A phenylalanine on a loop of the target, an SH3-like domain-containing protein from Rhodobacterales, lay against the first and second helices of a 73-residue minibinder.

Target sequence: MKRRDFTRLAAGAAGAMVFAAPGWANDVPTSRGPVTGLPLPRYVSLKGHKGNVRRGPGFSNRIDWVFTRVGMPLRVTAEYGHWRRVEDQDGLGGWIFYTLISGVRTVVFTQPMTNWRDAPETDARLDAKSQEGVIARLFEARKDWIRVGAEGSEGWVRKTAVWGVDPDEVFS

Starting binder: MSKEEEKKIAKDAEDMVKSLDKLFSSPKKPPKEDYEQALDILEGFINELEDEDNRKYFREEYEKHKKKVEEKF

Predicted structure:
């Protein structure tokens, strides 16, 4: 079987913001971020090639690592001022400056090989395959299927094949 | 761009200038990378601003702080 990869989609969209205190963020039992009013947790994506991830919400906090994959999906779990607490598919994370992330939705494939179908059905025509680690734009979510795209290709994949979308999330 | 949107970006740019000032006054001796990231973000805000007075003011602050970083490192 020939290897098939989709290149990453770079994405850009702006969020809005306000503020909240740092000591509140980890224990807040709310469905909305205190700065943006957007849901917590929520999925976003890395905007550029360099996402410094810091130990705390401020430039004086140590950089623990750098996210480098343009468009990689991240999950926002807290907000403080201009800072967002994010985590990747492995639960690694920290605080990132808000302009380094975008509300554009992406997913990353978590199965060794995933079939892309022309309809949200198991027996639908197979149009493409993608390997683990491929990042794709997320366009639509149904109960068990999502519509995704990368580099001019589009198709339906099982929700269980990716990270970057909640099991119950539905939208078109 | 709306006046409200310009005002929000200008406020964020001002907050970046304050963050740079805080970095320079920090007793912990922040690494060059911290200053460079703050400068890059400030420049991004400058590029979004449309008001000429705002653009000029923040460009001057940017160049001043960039020079201080170059002299420090």
């Amino acid at each position: 079987m020939k290897r098939r990869d989709f290149t990453r989609l770079a994405a850009g969209a702006a969020g809005a913001m306000v503020f909240a205190a740092p000591g509140w963020a980890n224990d807040v039992p709310t469905s909305r971020g205190p700065v943006t009013g957007l849901p917590l947790p929520r999925y976003v994506s890395l905007k550029g090639h360099k996402g410094n991830v810091r130990r705390g919400p401020g430039f004086s906090n140590r950089i623990d690592w750098v996210f480098t994959r343009v468009g990689m999906p991240l999950r926002v779990t807290a907000e403080y001022g201009h800072w967002r607490r994010v985590e990747d598919q492995d639960g690694l994370g920290g605080w990132i400056f808000y302009t380094l992330i975008s509300g554009v939705r992406t997913v990353v494939f978590t199965q060794p090989m995933t079939n892309w179908r022309d309809a949200p059905e198991t027996d639908a025509r197979l149009d493409a395959k993608s390997q683990e680690g491929v990042i794709a734009r997320l366009f639509e979510a149904r109960k068990d299927w999502i519509r995704v795209g990368a580099e001019g290709s589009e198709g339906w994949v099982r929700k269980t094949a990716v990270w970057g979308v909640d099991p119950d999330e539905v939208f078109s | 761009m709306s006046k409200e949107e310009e005002k929000k970006i200008a406020k964020d740019a001002e907050d970046m200038v304050k963050s740079l000032d805080k970095l320079f006054s920090s007793p912990k001796k922040p690494p060059k990378e911290d200053y460079e990231q703050a400068l890059d973000i400030l420049e991004g805000f400058i590029n979004e601003l449309e008001d000429e007075d705002n653009r000029k003011y923040f460009r001057e602050e940017y160049e001043k702080h960039k020079k201080k970083v170059e002299e420090k490192f």

That residue, Phe59, shared the site with the target's aromatic Phe97 and Tyr98 and its polar Asn52, Arg54 and His82. Every structure and binding outcome here was computed, not measured. Each mutant was made from the incumbent, the best design so far, and compared with it.

## Asp12→Ala

Asp12, in the binder's first helix, hydrogen-bonded to target Tyr98. When Asp12→Ala was evaluated, the result was a far looser predicted binder than the starting design, which stayed the incumbent. The mutant could not be placed reliably on the target. Alanine may have been too small to keep useful contact with the tyrosine.

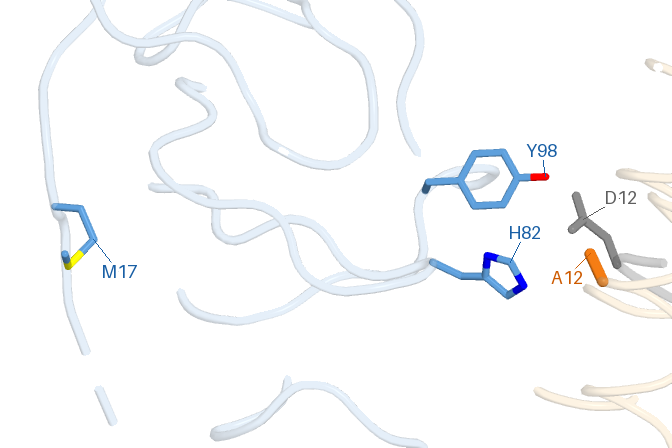
Asp12→Ala, with the old side chain in gray, the new one in orange, and target Met17, His82 and Tyr98 in blue. Throughout, dashed lines are the polar contacts of just the one model drawn; only those that persist from model to model count as bonds in the text.

## Phe45→Leu

Phe45, in the binder's second helix, rested against target Phe97, Tyr98 and Thr99. The Phe45→Leu mutant was expected to bind much more weakly and was dropped. No dependable complex emerged. Leucine is hydrophobic too, but probably could not cover this patch as a broad aromatic ring did.

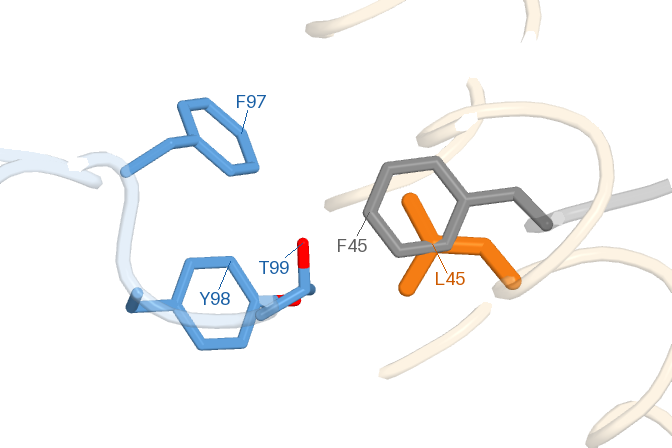
Phe45→Leu beside target Phe97, Tyr98 and Thr99.

## Asp15→Gly

Binder Asp15, on the first helix, hydrogen-bonded to target His82. Asp15→Gly led to a large loss of predicted affinity and was discarded. Its binding position was uncertain. Glycine removes the hydrogen-bonding side chain and tends to destabilize helices, and either effect could have mattered.

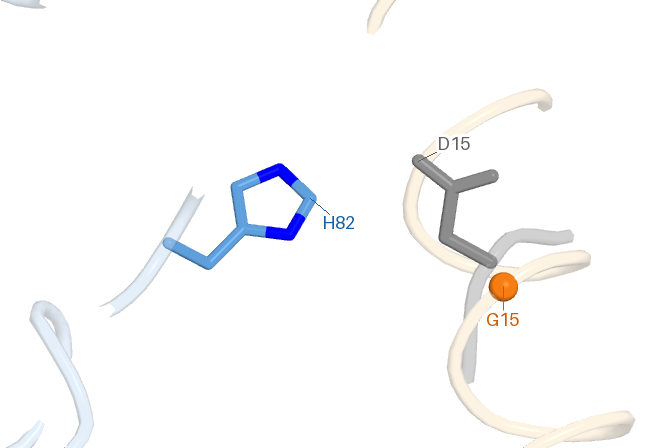
Asp15→Gly near target His82.

## Arg55→Lys

Arg55, in the binder's third helix, had no lasting contact with the target. Evaluating Arg55→Lys gave a binder modelled as about as tight as the incumbent, which was retained. Lysine made no lasting contact either, and keeping a positive charge away from the interface presumably changed little.

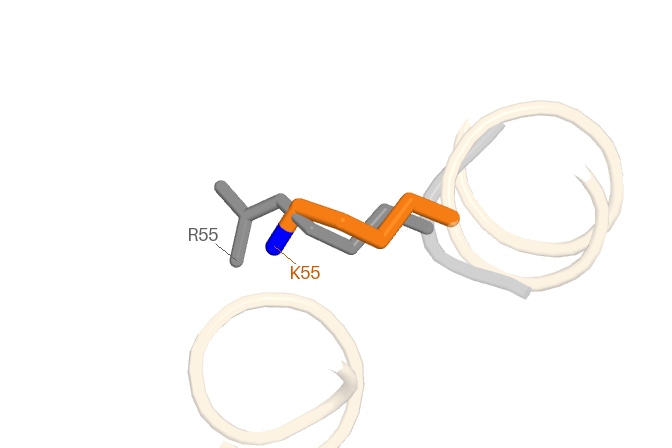
Arg55→Lys, with no target residue near enough to draw.

## Asp34→Val

Binder Asp34, on the second helix, formed a salt bridge with target Arg54. The Asp34→Val mutant was predicted to show far weaker binding and was set aside. It found no convincing placement, plausibly because valine offered the arginine no countercharge.

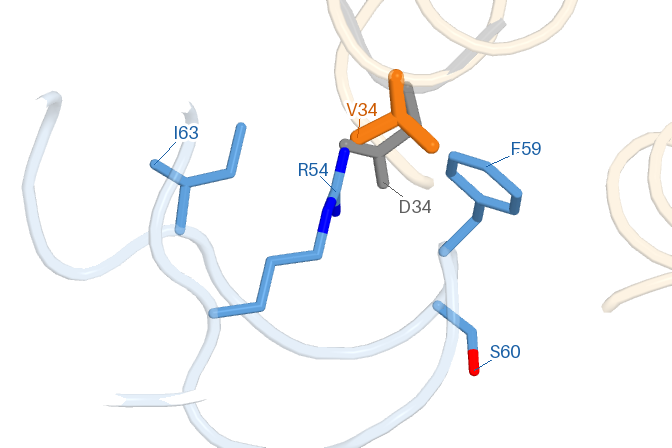
Asp34→Val laid onto the earlier design's pose, with target Arg54, Phe59, Ser60 and Ile63.

## Ser19→Lys

Ser19, in the binder's first helix, touched target Phe59. With Ser19→Lys, predicted affinity fell sharply, and the incumbent stood. The bound arrangement was unresolved. Lysine may have been too long for the space beside the loop, or its charge unwelcome at a site containing target Arg54.

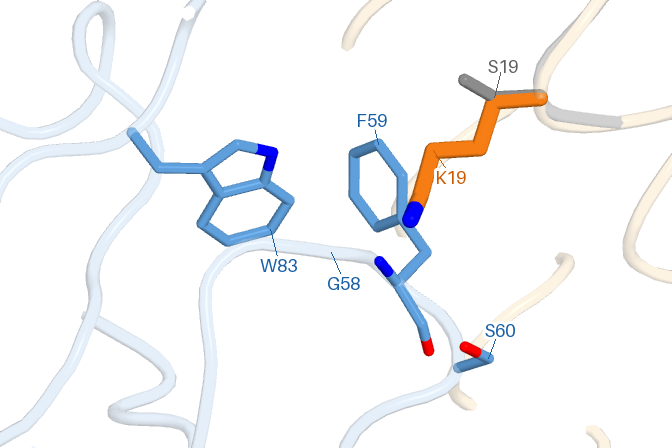
Ser19→Lys laid onto the earlier design's pose, with target Gly58, Phe59, Ser60 and Trp83.

## Phe45→Val

Phe45→Val replaced the binder ring that met target Phe97, Tyr98 and Thr99. The resulting binder was computed to be much looser and was not kept. Its contacts could not be assigned with confidence. Together with the leucine result, this suggested that smaller aliphatic side chains could not stand in for the ring.

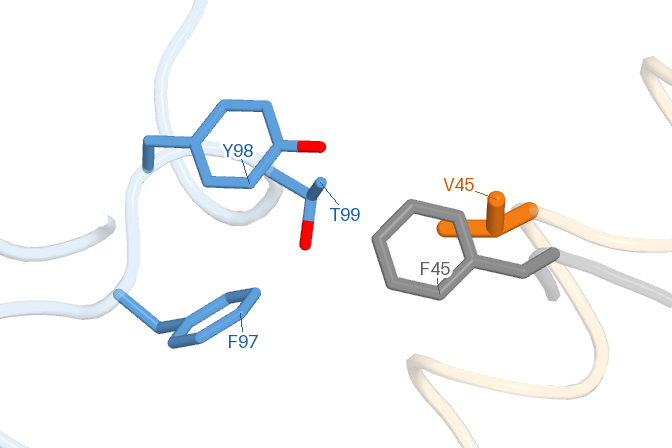
Phe45→Val facing target Phe97, Tyr98 and Thr99.

## Ser19→Asp

Ser19→Asp put a carboxylate where the binder's serine met target Phe59. This mutant was expected to bind more strongly, and it became the incumbent. Asp19 lay against the same ring, so the contacts did not explain the gain. A short, negative side chain may have suited the site's electrostatics.

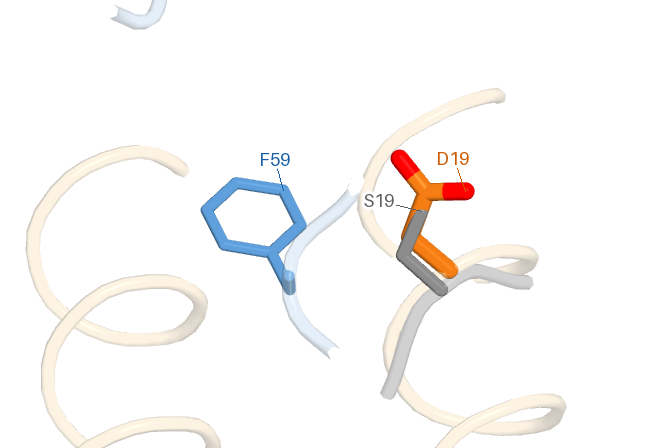
Ser19→Asp next to target Phe59.

## Asp19→Leu

Asp19→Leu exchanged the binder's new acid, beside target Phe59, for a hydrophobic residue. A large predicted affinity loss followed, so Asp19 stayed. No trustworthy pose was found. Leucine and lysine differ in charge, which made their shared bulk the simpler explanation for both losses.

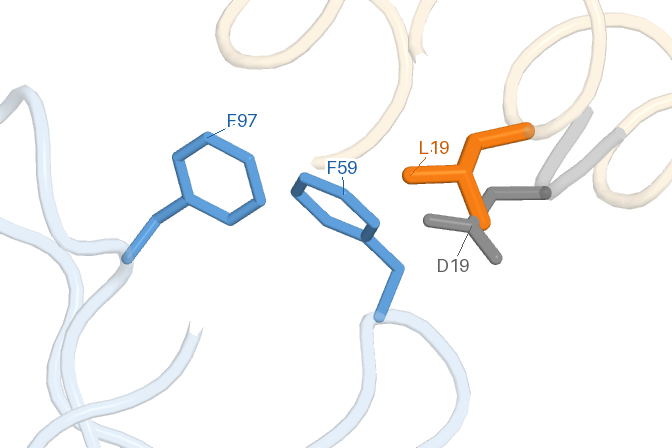
Asp19→Leu with target Phe59 and Phe97.

## Gln37→Asp

Gln37, in the binder's second helix, hydrogen-bonded to target Asn52 and Arg54 and leaned on Asn52 and Phe59. On evaluation, Gln37→Asp gave a far tighter predicted binder and was carried forward with Asp19. Asp37 preserved the Asn52 and Phe59 contacts and formed a salt bridge with Arg54. Turning a neutral hydrogen bond into a charge pair, alongside binder Asp34, probably drove the gain.

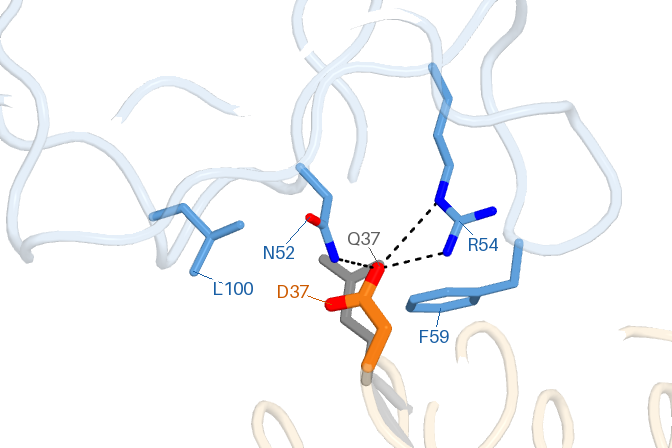
Gln37→Asp among target Asn52, Arg54, Phe59 and Leu100.

## Ile9→Val and Met16→Val

In the binder's first helix, Ile9 had no persistent target contact, while Met16 touched target Phe59 and Phe97. The mutant combining Ile9→Val and Met16→Val was expected to show stronger binding, and both mutations joined the incumbent.

Val9 remained out of steady contact, and Val16 kept only Phe97. Binder Leu23 now reached target Ser60. At target His82, binder Asp15 traded packing for a hydrogen bond, while Asp12 lost its hydrogen bond to that histidine. The helix may have settled more favorably, but neither mutation could be credited alone.

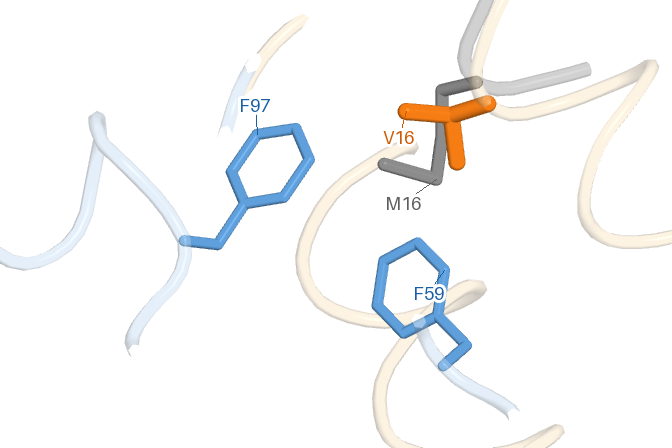
Met16→Val beside target Phe59 and Phe97.

## Ala38→Tyr

Ala38, on the incumbent's second helix, sat against target Phe59. Ala38→Tyr brought a steep drop in predicted affinity and was rejected. The mutant had no well-defined binding mode, probably because tyrosine could not fit where a methyl group had met the ring.

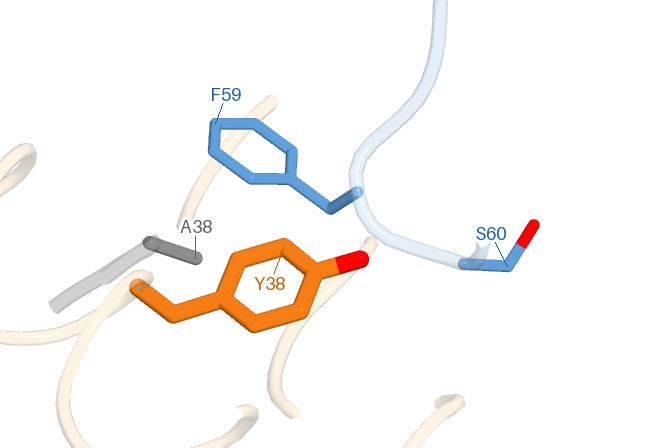
Ala38→Tyr near target Phe59 and Ser60.

## Asp19→Ser and Asp37→Glu

Binder Asp19 touched target Phe59, while binder Asp37 engaged Asn52, Arg54 and Phe59. Evaluated together, Asp19→Ser and Asp37→Glu gave a binder predicted to be about as tight as the incumbent, so both aspartates stayed. The new residues kept the same contacts, including the salt bridge, and binder Asp34 gained packing against Phe59. Either acid seemed workable at position 37, although opposing effects of the two mutations could have cancelled.

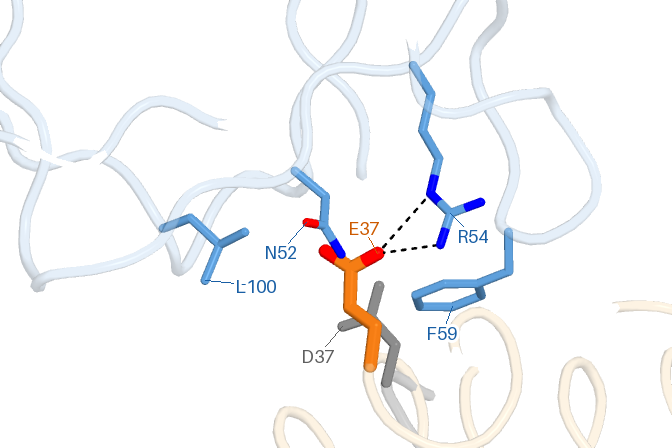
Asp37→Glu among target Asn52, Arg54, Phe59 and Leu100.

## Asp12→Glu and Ala38→Ile

In the incumbent, Asp12 lay against target His82 and Tyr98 and hydrogen-bonded to the latter, while Ala38 touched target Phe59. The mutant with Asp12→Glu and Ala38→Ile was expected to bind far more weakly and was abandoned. Its placement was unreliable. Crowding at position 38 would fit the tyrosine result, but the longer acid at position 12 could also have contributed.

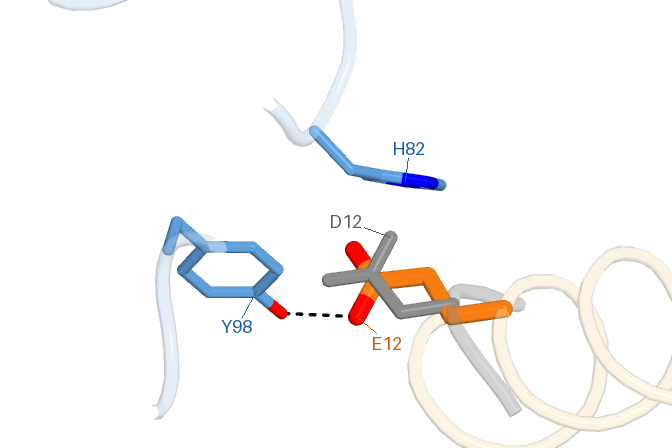
Asp12→Glu beside target His82 and Tyr98.

## Asp12→Val

Asp12→Val replaced the binder acid that touched target His82 and hydrogen-bonded to Tyr98. Predicted affinity was roughly unchanged, and the incumbent kept Asp12. Val12 packed against both rings without the hydrogen bond, and binder Asp15 gained packing with His82. Valine may have supplied enough surface to compensate where alanine could not, though alanine was tried in an earlier design.

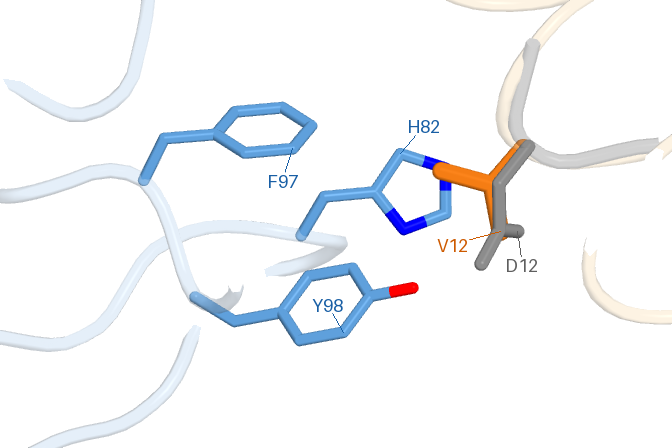
Asp12→Val with target His82, Phe97 and Tyr98.

## The final design and the target's preferences

The best design overall carried Ile9→Val, Met16→Val, Ser19→Asp and Gln37→Asp. It was predicted to bind far better than the starting design, and its interface was modelled with confidence.

Final binder: MSKEEEKKVAKDAEDVVKDLDKLFSSPKKPPKEDYEDALDILEGFINELEDEDNRKYFREEYEKHKKKVEEKF

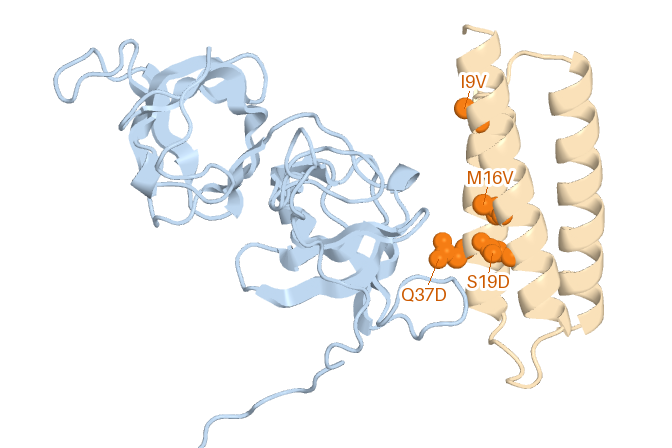
The final complex, with the target in pale blue, the binder in pale orange, and side chains that differ from the start as orange spheres.

The predictions favored acids at binder positions 34 and 37, paired with target Arg54, with position 37 also hydrogen-bonding to Asn52. Around target Phe59, they favored short side chains: alanine at binder position 38, and aspartate ahead of serine at 19. Binder Val16, Leu23 and Ile41 supplied hydrophobic packing across target Phe59 and Phe97, although Val16 was never tested alone and the other two were never varied.

At the target's Phe97, Tyr98 and Thr99 patch, the preferred residue was binder Phe45. Binder Asp15 suited target His82, and position 12 accepted aspartate or valine against His82 and Tyr98. The predictions argued against bulky residues at 19 or 38, smaller aliphatic residues at 45, valine in place of the acid at 34, and trimming position 12 to alanine or position 15 to glycine.